# Mutating a nanobody against a DUF2188 protein

The target is a DUF2188 domain-containing protein from Alphaproteobacteria.

Target sequence: MARALHIVINSMDRWWVDFEGRATGPFETIQQAAVEAQAIARVTARETGRIAEVLAPDASGKYWVVWTSARDGAPKALEFLTGQAA

Starting nanobody, numbered sequentially along the chain: EVQLVESGGGLVQPGRSLTLSCAASGFTSRIIQMGWYRQAPGKQRELVAAIIGSLALYADSVKGRFTISRDNAKNSIYLQMNSLRPEDTALYYCARTVLSSSGGITQYWGQGTQVTVSS

A model of the two together, with the target as the first chain:
Amino acid sequence: MARALHIVINSMDRWWVDFEGRATGPFETIQQAAVEAQAIARVTARETGRIAEVLAPDASGKYWVVWTSARDGAPKALEFLTGQAA
Amino acid sequence: EVQLVESGGGLVQPGRSLTLSCAASGFTSRIIQMGWYRQAPGKQRELVAAIIGSLALYADSVKGRFTISRDNAKNSIYLQMNSLRPEDTALYYCARTVLSSSGGITQYWGQGTQVTVSS
């Protein structure tokens, strides 16, 4: 099964969650968008049986998987998104 | 080979209209965002219109005057620019942010089309 990818993206100085052509937002912070992306991804995994992932950019604009339904998906997003690894 | 090709730029008088087109080819990746940027001399490049999913977004400076649209069958996006002003003078770029099957996110750019608004 193709993975269900939920993308956190900045546009017009706001944050959005894209899932397969559906945009949810706006959010003021990347953290708010990532939390909502995870909520959406959990529903996707439950309803479709697909592995669902959340992808979000670090400060350099590089994207990472920050949550996945394939494990006990405690979010890694806040630590990563605060620039702790930078 | 991935390409974005802009067209439709030109010299026009204030108050007139132009339509920019951006034809994409060679893309096999999932599209996250498509949009139009502009860069005026001595200024930073700015995003003026974008499509995310089914949602069209605009910078405040162009809202109500510019309209972004897409034609998925022609793999193209358009920017209808009405009521053009001298301050809209810029090099206009289309851009596409895509997701590869490996999870990589990449942004591609066209070479730009010049819009000049002057009497």
């Amino acid at each position: 099964m193709a993975r269900a990818l939920h993308i956190v993206i900045n546009s017009m100085d706001r944050w959005w969650v894209d899932f397969e052509g559906r945009a949810t937002g706006p959010f003021e912070t990347i953290q708010q968008a990532a939390v909502e992306a995870q909520a959406i991804a959990r529903v996707t995994a439950r309803e479709t049986g697909r592995i669902a992932e959340v992808l979000a950019p670090d400060a350099s604009g590089k994207y990472w998987v920050v949550w996945t339904s394939a494990r006990d998906g405690a979010p890694k997003a806040l630590e990563f998104l605060t620039g702790q690894a930078a | 080979e991935v390409q974005l090709v802009e067209s439709g730029g030109g010299l026009v008088q204030p108050g007139r209209s132009l339509t920019l087109s951006c034809a994409a080819s060679g893309f096999t990746s999932r599209i996250i965002q498509m949009g139009w940027y502009r860069q005026a001399p001595g200024k930073q490049r700015e995003l003026v219109a974008a499509i995310i999913g089914s949602l069209a977004l605009y910078a405040d400076s162009v809202k109500g005057r510019f309209t972004i649209s897409r034609d998925n069958a022609k793999n193209s996006i358009y920017l209808q620019m009405n009521s053009l002003r001298p301050e809209d003078t810029a090099l206009y770029y289309c851009a596409r942010t895509v997701l590869s099957s490996s999870g990589g996110i990449t942004q591609y750019w066209g070479q730009g089309t010049q819009v000049t608004v002057s009497s």

Every structure and binding effect described here comes from a computer model, and none has been measured.

## CDR2 and its neighbours

Design 1. Nanobody I52 rests against target S11, W16 and A23, while nanobody Y58 only grazes target M12. What do I52R and Y58K do to the starting design, our first template?

Prediction: Computed binding goes down sharply, and the model cannot place the nanobody reliably. A long, charged arginine probably suits the largely nonpolar site poorly, though the lysine may contribute.

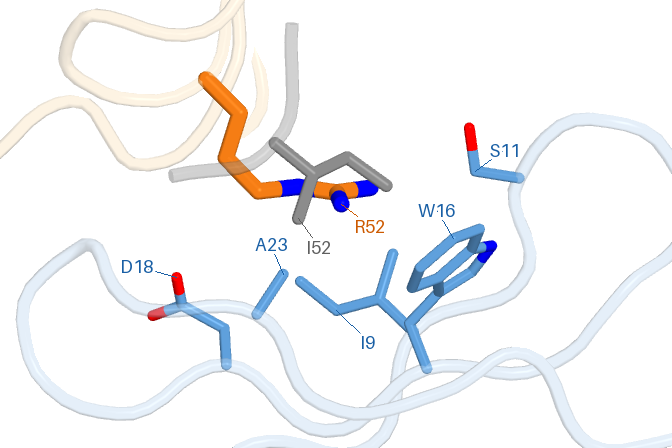
I52R beside target S11, W16 and A23, with the old side chain gray, the new one orange and target residues blue. The close-ups each come from a single predicted structure, whose polar contacts are dashed; some don't hold up in repeat predictions, and the text doesn't count them.

Design 2. Next to I52, nanobody G53 lightly brushes target D18 and G21. How does the template respond to I52W with G53A?

Prediction: This design scores below the template, with no dependable bound structure. Tryptophan keeps position 52 hydrophobic, but both mutations add volume, so crowding is a plausible cause.

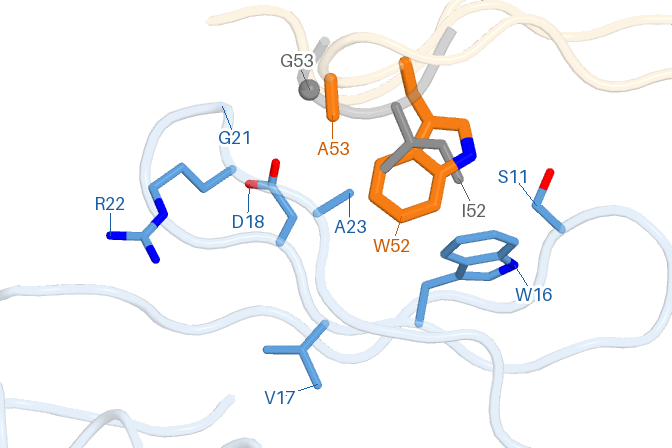
I52W and G53A with target S11, W16, D18, G21 and A23.

Design 3. Nanobody L57 lies against target M12 and W16, and L99 in CDR3 against target L5 and I7. What follows from L57Y and L99Y?

Prediction: The result is a predicted loss, and the binding geometry becomes uncertain. A rigid ring with a polar tip may fit less well than leucine at either site or both.

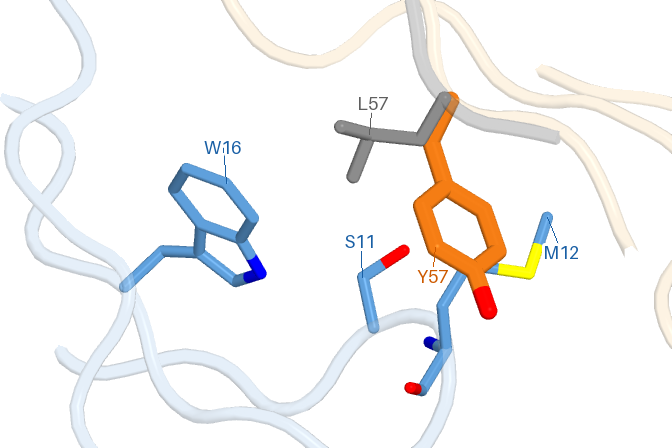
L57Y overlaid on the template's pose, near target S11, M12 and W16.

Design 4. In CDR2, G53 skims target D18 and G21, and S54 just reaches that same G21. What happens with G53R and S54L?

Prediction: The design is predicted to bind far worse, and no convincing complex emerges. The loop may need glycine's small size or backbone freedom, although the leucine's effect cannot be separated.

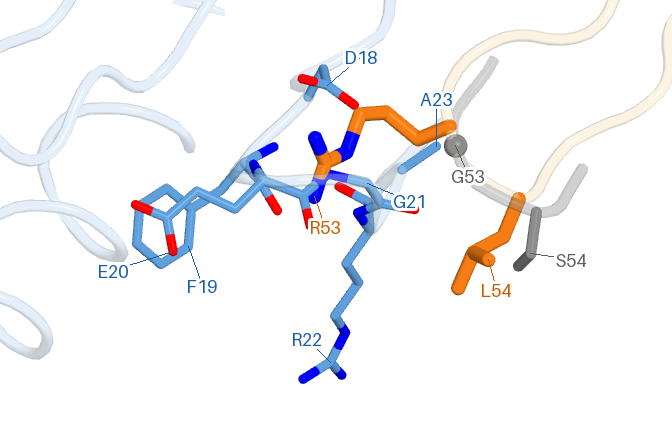
G53R and S54L overlaid on the template's pose, along target D18 to A23.

Design 5. Q33 in CDR1 leans on target I9 and hydrogen-bonds to target S11, whereas A56 in CDR2 has no lasting contact. How do Q33T and A56T fare?

Prediction: They bring a large predicted loss, with no settled placement on the target. Threonine may be too short to reach glutamine's hydrogen-bond partner, or its branching at position 56 may disturb CDR2.

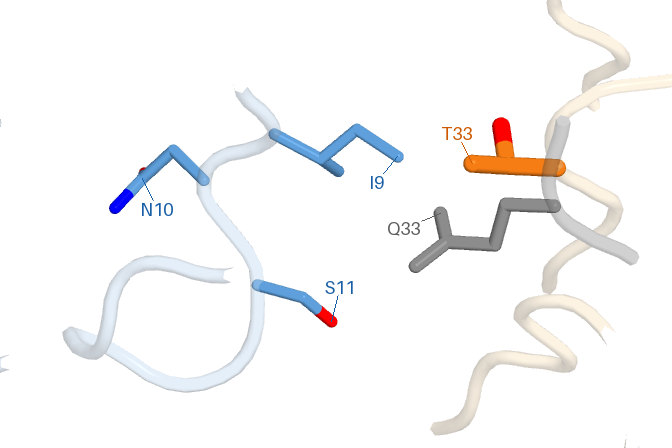
Q33T beside target I9, N10 and S11.

## The surface around target I7 and W16

Design 6. R30 in CDR1 lies against target E20, and I105 in CDR3 touches target I7 and Y63. What is the effect of shortening both, through R30N and I105V?

Prediction: Computed binding goes down. N30 has no stable partner, and V105 keeps target Y63 but loses target I7. These losses seem to outweigh a new contact between nanobody L55 and target A23.

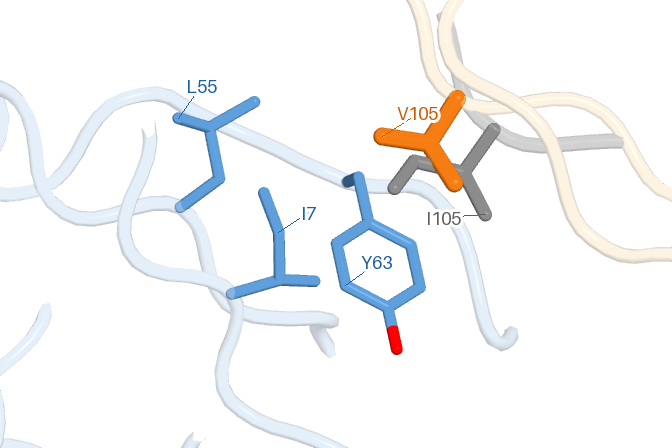
I105V with target I7, L55 and Y63.

Design 7. Nanobody S54 hardly meets target G21, while nanobody L57 covers target M12 and W16. What comes of S54Q and L57G?

Prediction: The pair scores below the template. Q54 touches target A23 and hydrogen-bonds to its backbone, and nanobody L55 also reaches that alanine. However, G57 only grazes target M12, nanobody I52 loses target S11, and nanobody I105 loses target I7. Removing the side chain beside target W16 probably costs more than the glutamine adds.

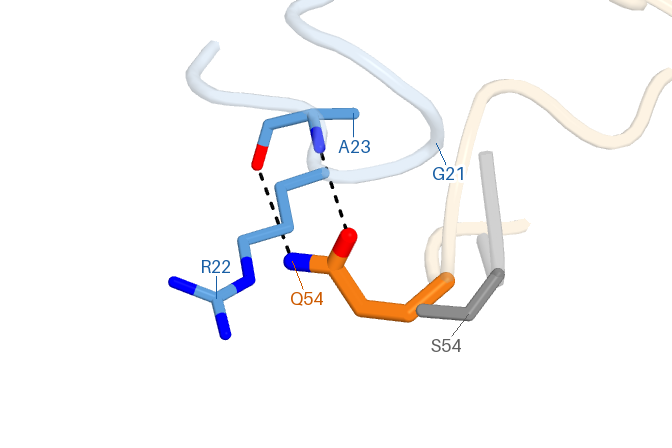
S54Q beside target G21, R22 and A23.

Design 8. Nanobody G53 sits at the edge of target D18 and G21, and nanobody L99 meets target L5 and I7. Where do G53H and L99S leave the design?

Prediction: It scores far below the template, and its bound position is unresolved. Histidine could crowd the CDR2 turn, while serine gives up leucine's hydrophobic surface. Either might explain the drop.

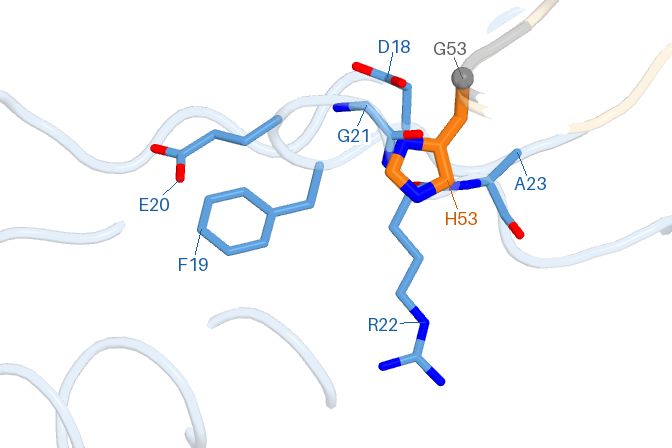
G53H overlaid on the template's pose, along target D18 to A23.

Design 9. I32 in CDR1 contacts target I7 and I9, and G103 in CDR3 brushes the target's L55. What do I32L and G103L produce?

Prediction: They give a large predicted gain, and this design becomes the template. L32 rests on target I7 without the contact to target I9, and L103 has no steady partner. The contacts do not explain the gain, and neither mutation can be credited alone.

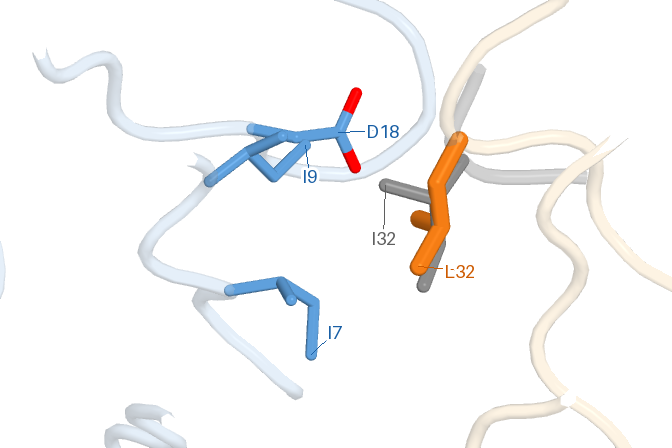
I32L with target I7, I9 and D18.

Design 10. Nanobody L57 has been sitting against target M12 and W16, and nanobody I105 against target I7 and Y63. What if both become polar, through L57N and I105S?

Prediction: Computed binding goes up, and both mutations join the template. N57 retains target W16. S105 retains target Y63 and hydrogen-bonds to the backbone of target G61 through both its side chain and its own backbone.

Hydrogen bonds also appear from nanobody S54 to the backbone of target G21, from the backbone of nanobody S102 to target K62, and between the backbones of nanobody L103 and target Y63. Nanobody R30 loses a salt bridge that the previous template made with target D18. A small polar residue at 105 may let CDR3 pair with the target strand, more than repaying that loss.

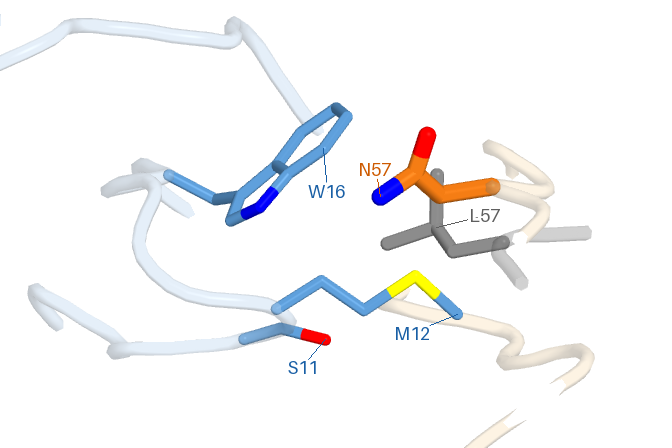
L57N beside target S11, M12 and W16.

## The loops facing target G21 and Y63

Design 11. In the template, L99 and S105 both touch target Y63, and S105 bonds to target G61. How does CDR3 respond to L99E and S105D?

Prediction: Computed binding falls steeply, leaving no trustworthy pose. Carboxylates are costly to pull out of water beside an aromatic ring. Aspartate also cannot donate a hydrogen bond as serine's hydroxyl can, which may add to the penalty.

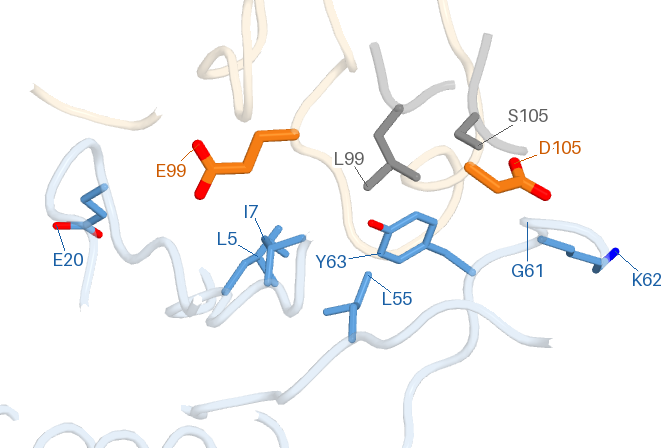
S105D and L99E with target I7, G61, K62 and Y63.

Design 12. The nanobody's L55 lies across target W16 and A23, and its G104 lightly touches target G61. What results from L55I and G104P?

Prediction: This design is predicted to bind much worse, and the model finds no clear arrangement. Proline restricts the backbone and lacks an amide hydrogen, so it may disrupt the strand pairing on either side. Isoleucine's different branching could also matter.

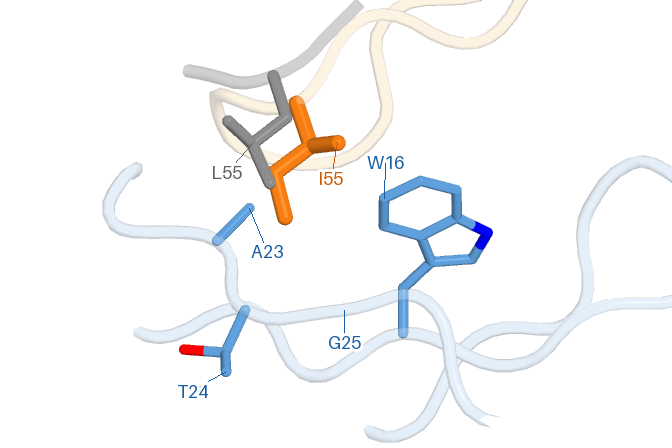
Nanobody L55I overlaid on the template's pose, near target W16, A23, T24 and G25.

Design 13. Nanobody S54 hydrogen-bonds to the backbone of target G21, while T97 in CDR3 makes no regular contact. What do S54D and T97R change?

Prediction: The design scores above the template and replaces it. D54 keeps the backbone-to-backbone bond with target G21, lies against target R22 and hydrogen-bonds to the backbone of target A23. R97 bonds to the backbone of target N10, although nanobody S105 loses contact with target Y63. Aspartate may suit the nearby positive charge, and arginine's length probably brings a new partner within reach. Both could contribute.

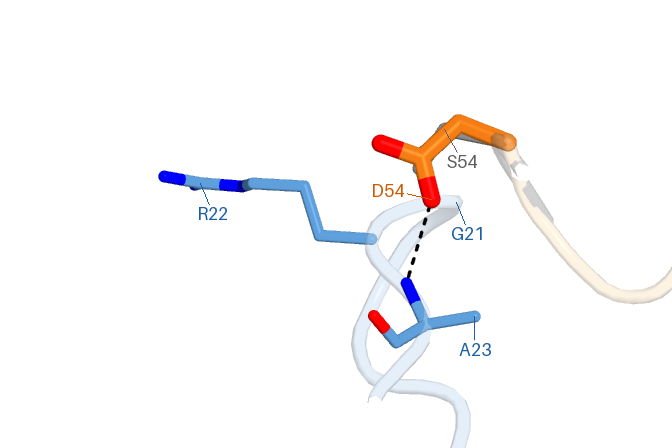
S54D beside target G21, R22 and A23.

Design 14. Nanobody L32 now touches target I9 and Y63, and nanobody D54 engages target G21, R22 and A23. How do the reversion L32I and the lengthening D54E turn out?

Prediction: Together they cause a predicted loss. I32 has the same partners as leucine, and nanobody S105 regains target Y63, but E54 keeps only the backbone bond to target G21. The extra methylene probably misplaces the carboxylate. The reversion may also count, since leucine arrived with the large gain in design 9.

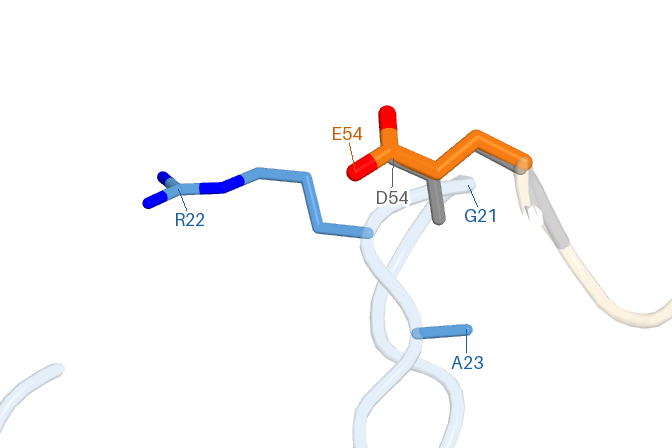
D54E beside target G21, R22 and A23.

Design 15. Nanobody L103 rests on target Y63 and pairs with its backbone, while nanobody G104 skims target G61. What happens with L103M and G104T?

Prediction: Computed binding is essentially unchanged, and the template stays. M103 preserves both interactions and adds the target's L55, while T104 only brushes target G61 and K62. Nanobody I52 loses target I9, and nanobody S105 loses its side-chain bond to target G61. These changes may roughly cancel.

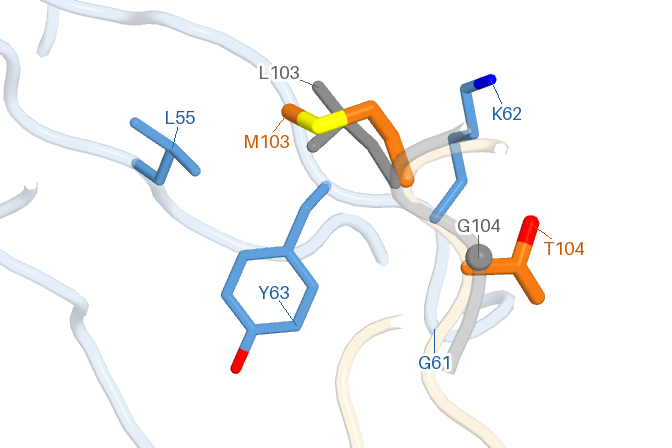
L103M and G104T with target L55, G61, K62 and Y63.

Design 16. Nanobody G53 grazes target D18, G21 and A23, and its neighbour D54 holds target G21 to A23. What is the outcome of G53R with D54A?

Prediction: There is a large predicted loss, with no well-defined complex. Alanine removes the carboxylate, and arginine may overfill the turn. Every design that replaces G53 scores lower, which suggests that glycine matters, though each carries a second mutation.

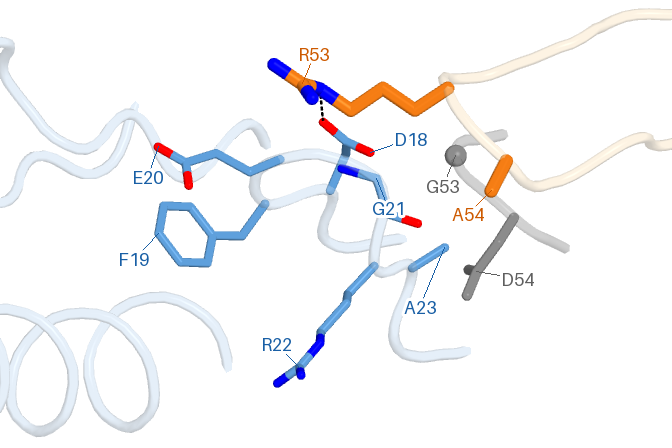
G53R and D54A along target D18 to A23.

Design 17. Nanobody I52 sits among target I9, S11 and W16, and the backbone of nanobody S102 hydrogen-bonds to target K62. How do I52Y and S102E compare with the template?

Prediction: They score far below it, and the model cannot settle on a pose. Glutamate might complement the lysine, but no benefit is evident. Tyrosine, like arginine and tryptophan before it, is probably too large for position 52, though none is tested alone.

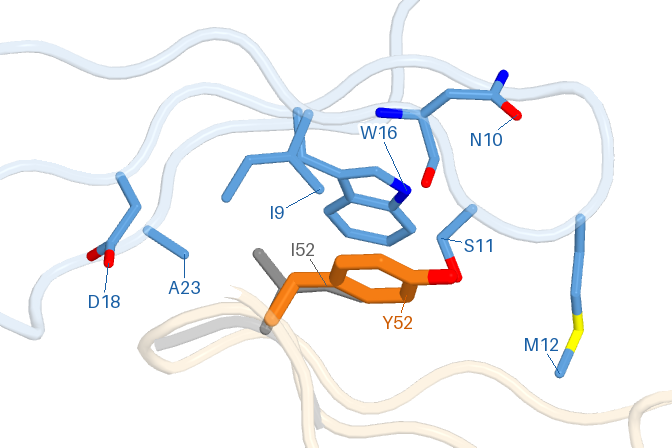
I52Y overlaid on the template's pose, near target I9, S11, W16 and A23.

## The whole interface

The best overall is design 13, which carries I32L, S54D, L57N, T97R, G103L and I105S. It is predicted to bind far better than the starting nanobody, and its interface is modelled with confidence.

Final sequence: EVQLVESGGGLVQPGRSLTLSCAASGFTSRILQMGWYRQAPGKQRELVAAIIGDLANYADSVKGRFTISRDNAKNSIYLQMNSLRPEDTALYYCARRVLSSSLGSTQYWGQGTQVTVSS

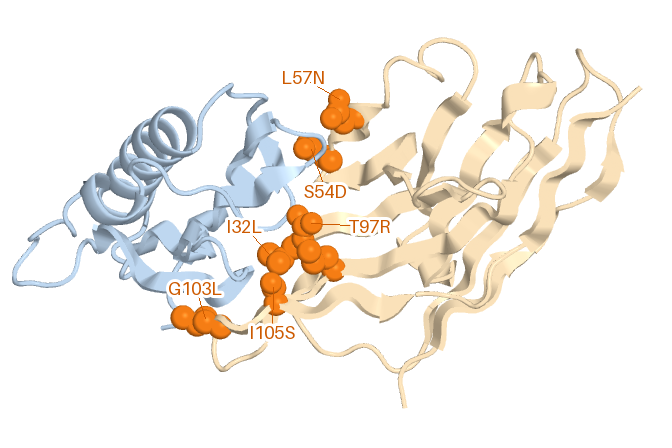
The final complex, with the target pale blue, the nanobody pale orange and side chains that differ from the start as orange spheres.

The predictions favor a hydrophobic centre built from moderately sized aliphatic side chains. Nanobody L32, I52, L55 and L99 together cover target I9, W16, A23 and Y63, while framework L47 meets target M12 and nanobody R30 lies on target I7. Nanobody position 57 accepts asparagine, which still reaches target W16.

Around that centre, they favor hydrogen bonds, especially to the target's backbone. On the nanobody, that means a short acidic residue at 54 beside target G21 to A23, glutamine at 33 for target S11, and arginine at 97 for target N10. They also favor CDR3 running along target G61 to Y63, with serine at nanobody position 105 and leucine or methionine at 103.

Because the mutations come in pairs, these preferences are inferences. Within that limit, the predictions argue against enlarging nanobody I52, replacing G53, shortening Q33, lengthening D54, stripping the side chain from 57, swapping L99 for an aromatic or polar residue, and placing proline at 104 or aspartate at 105.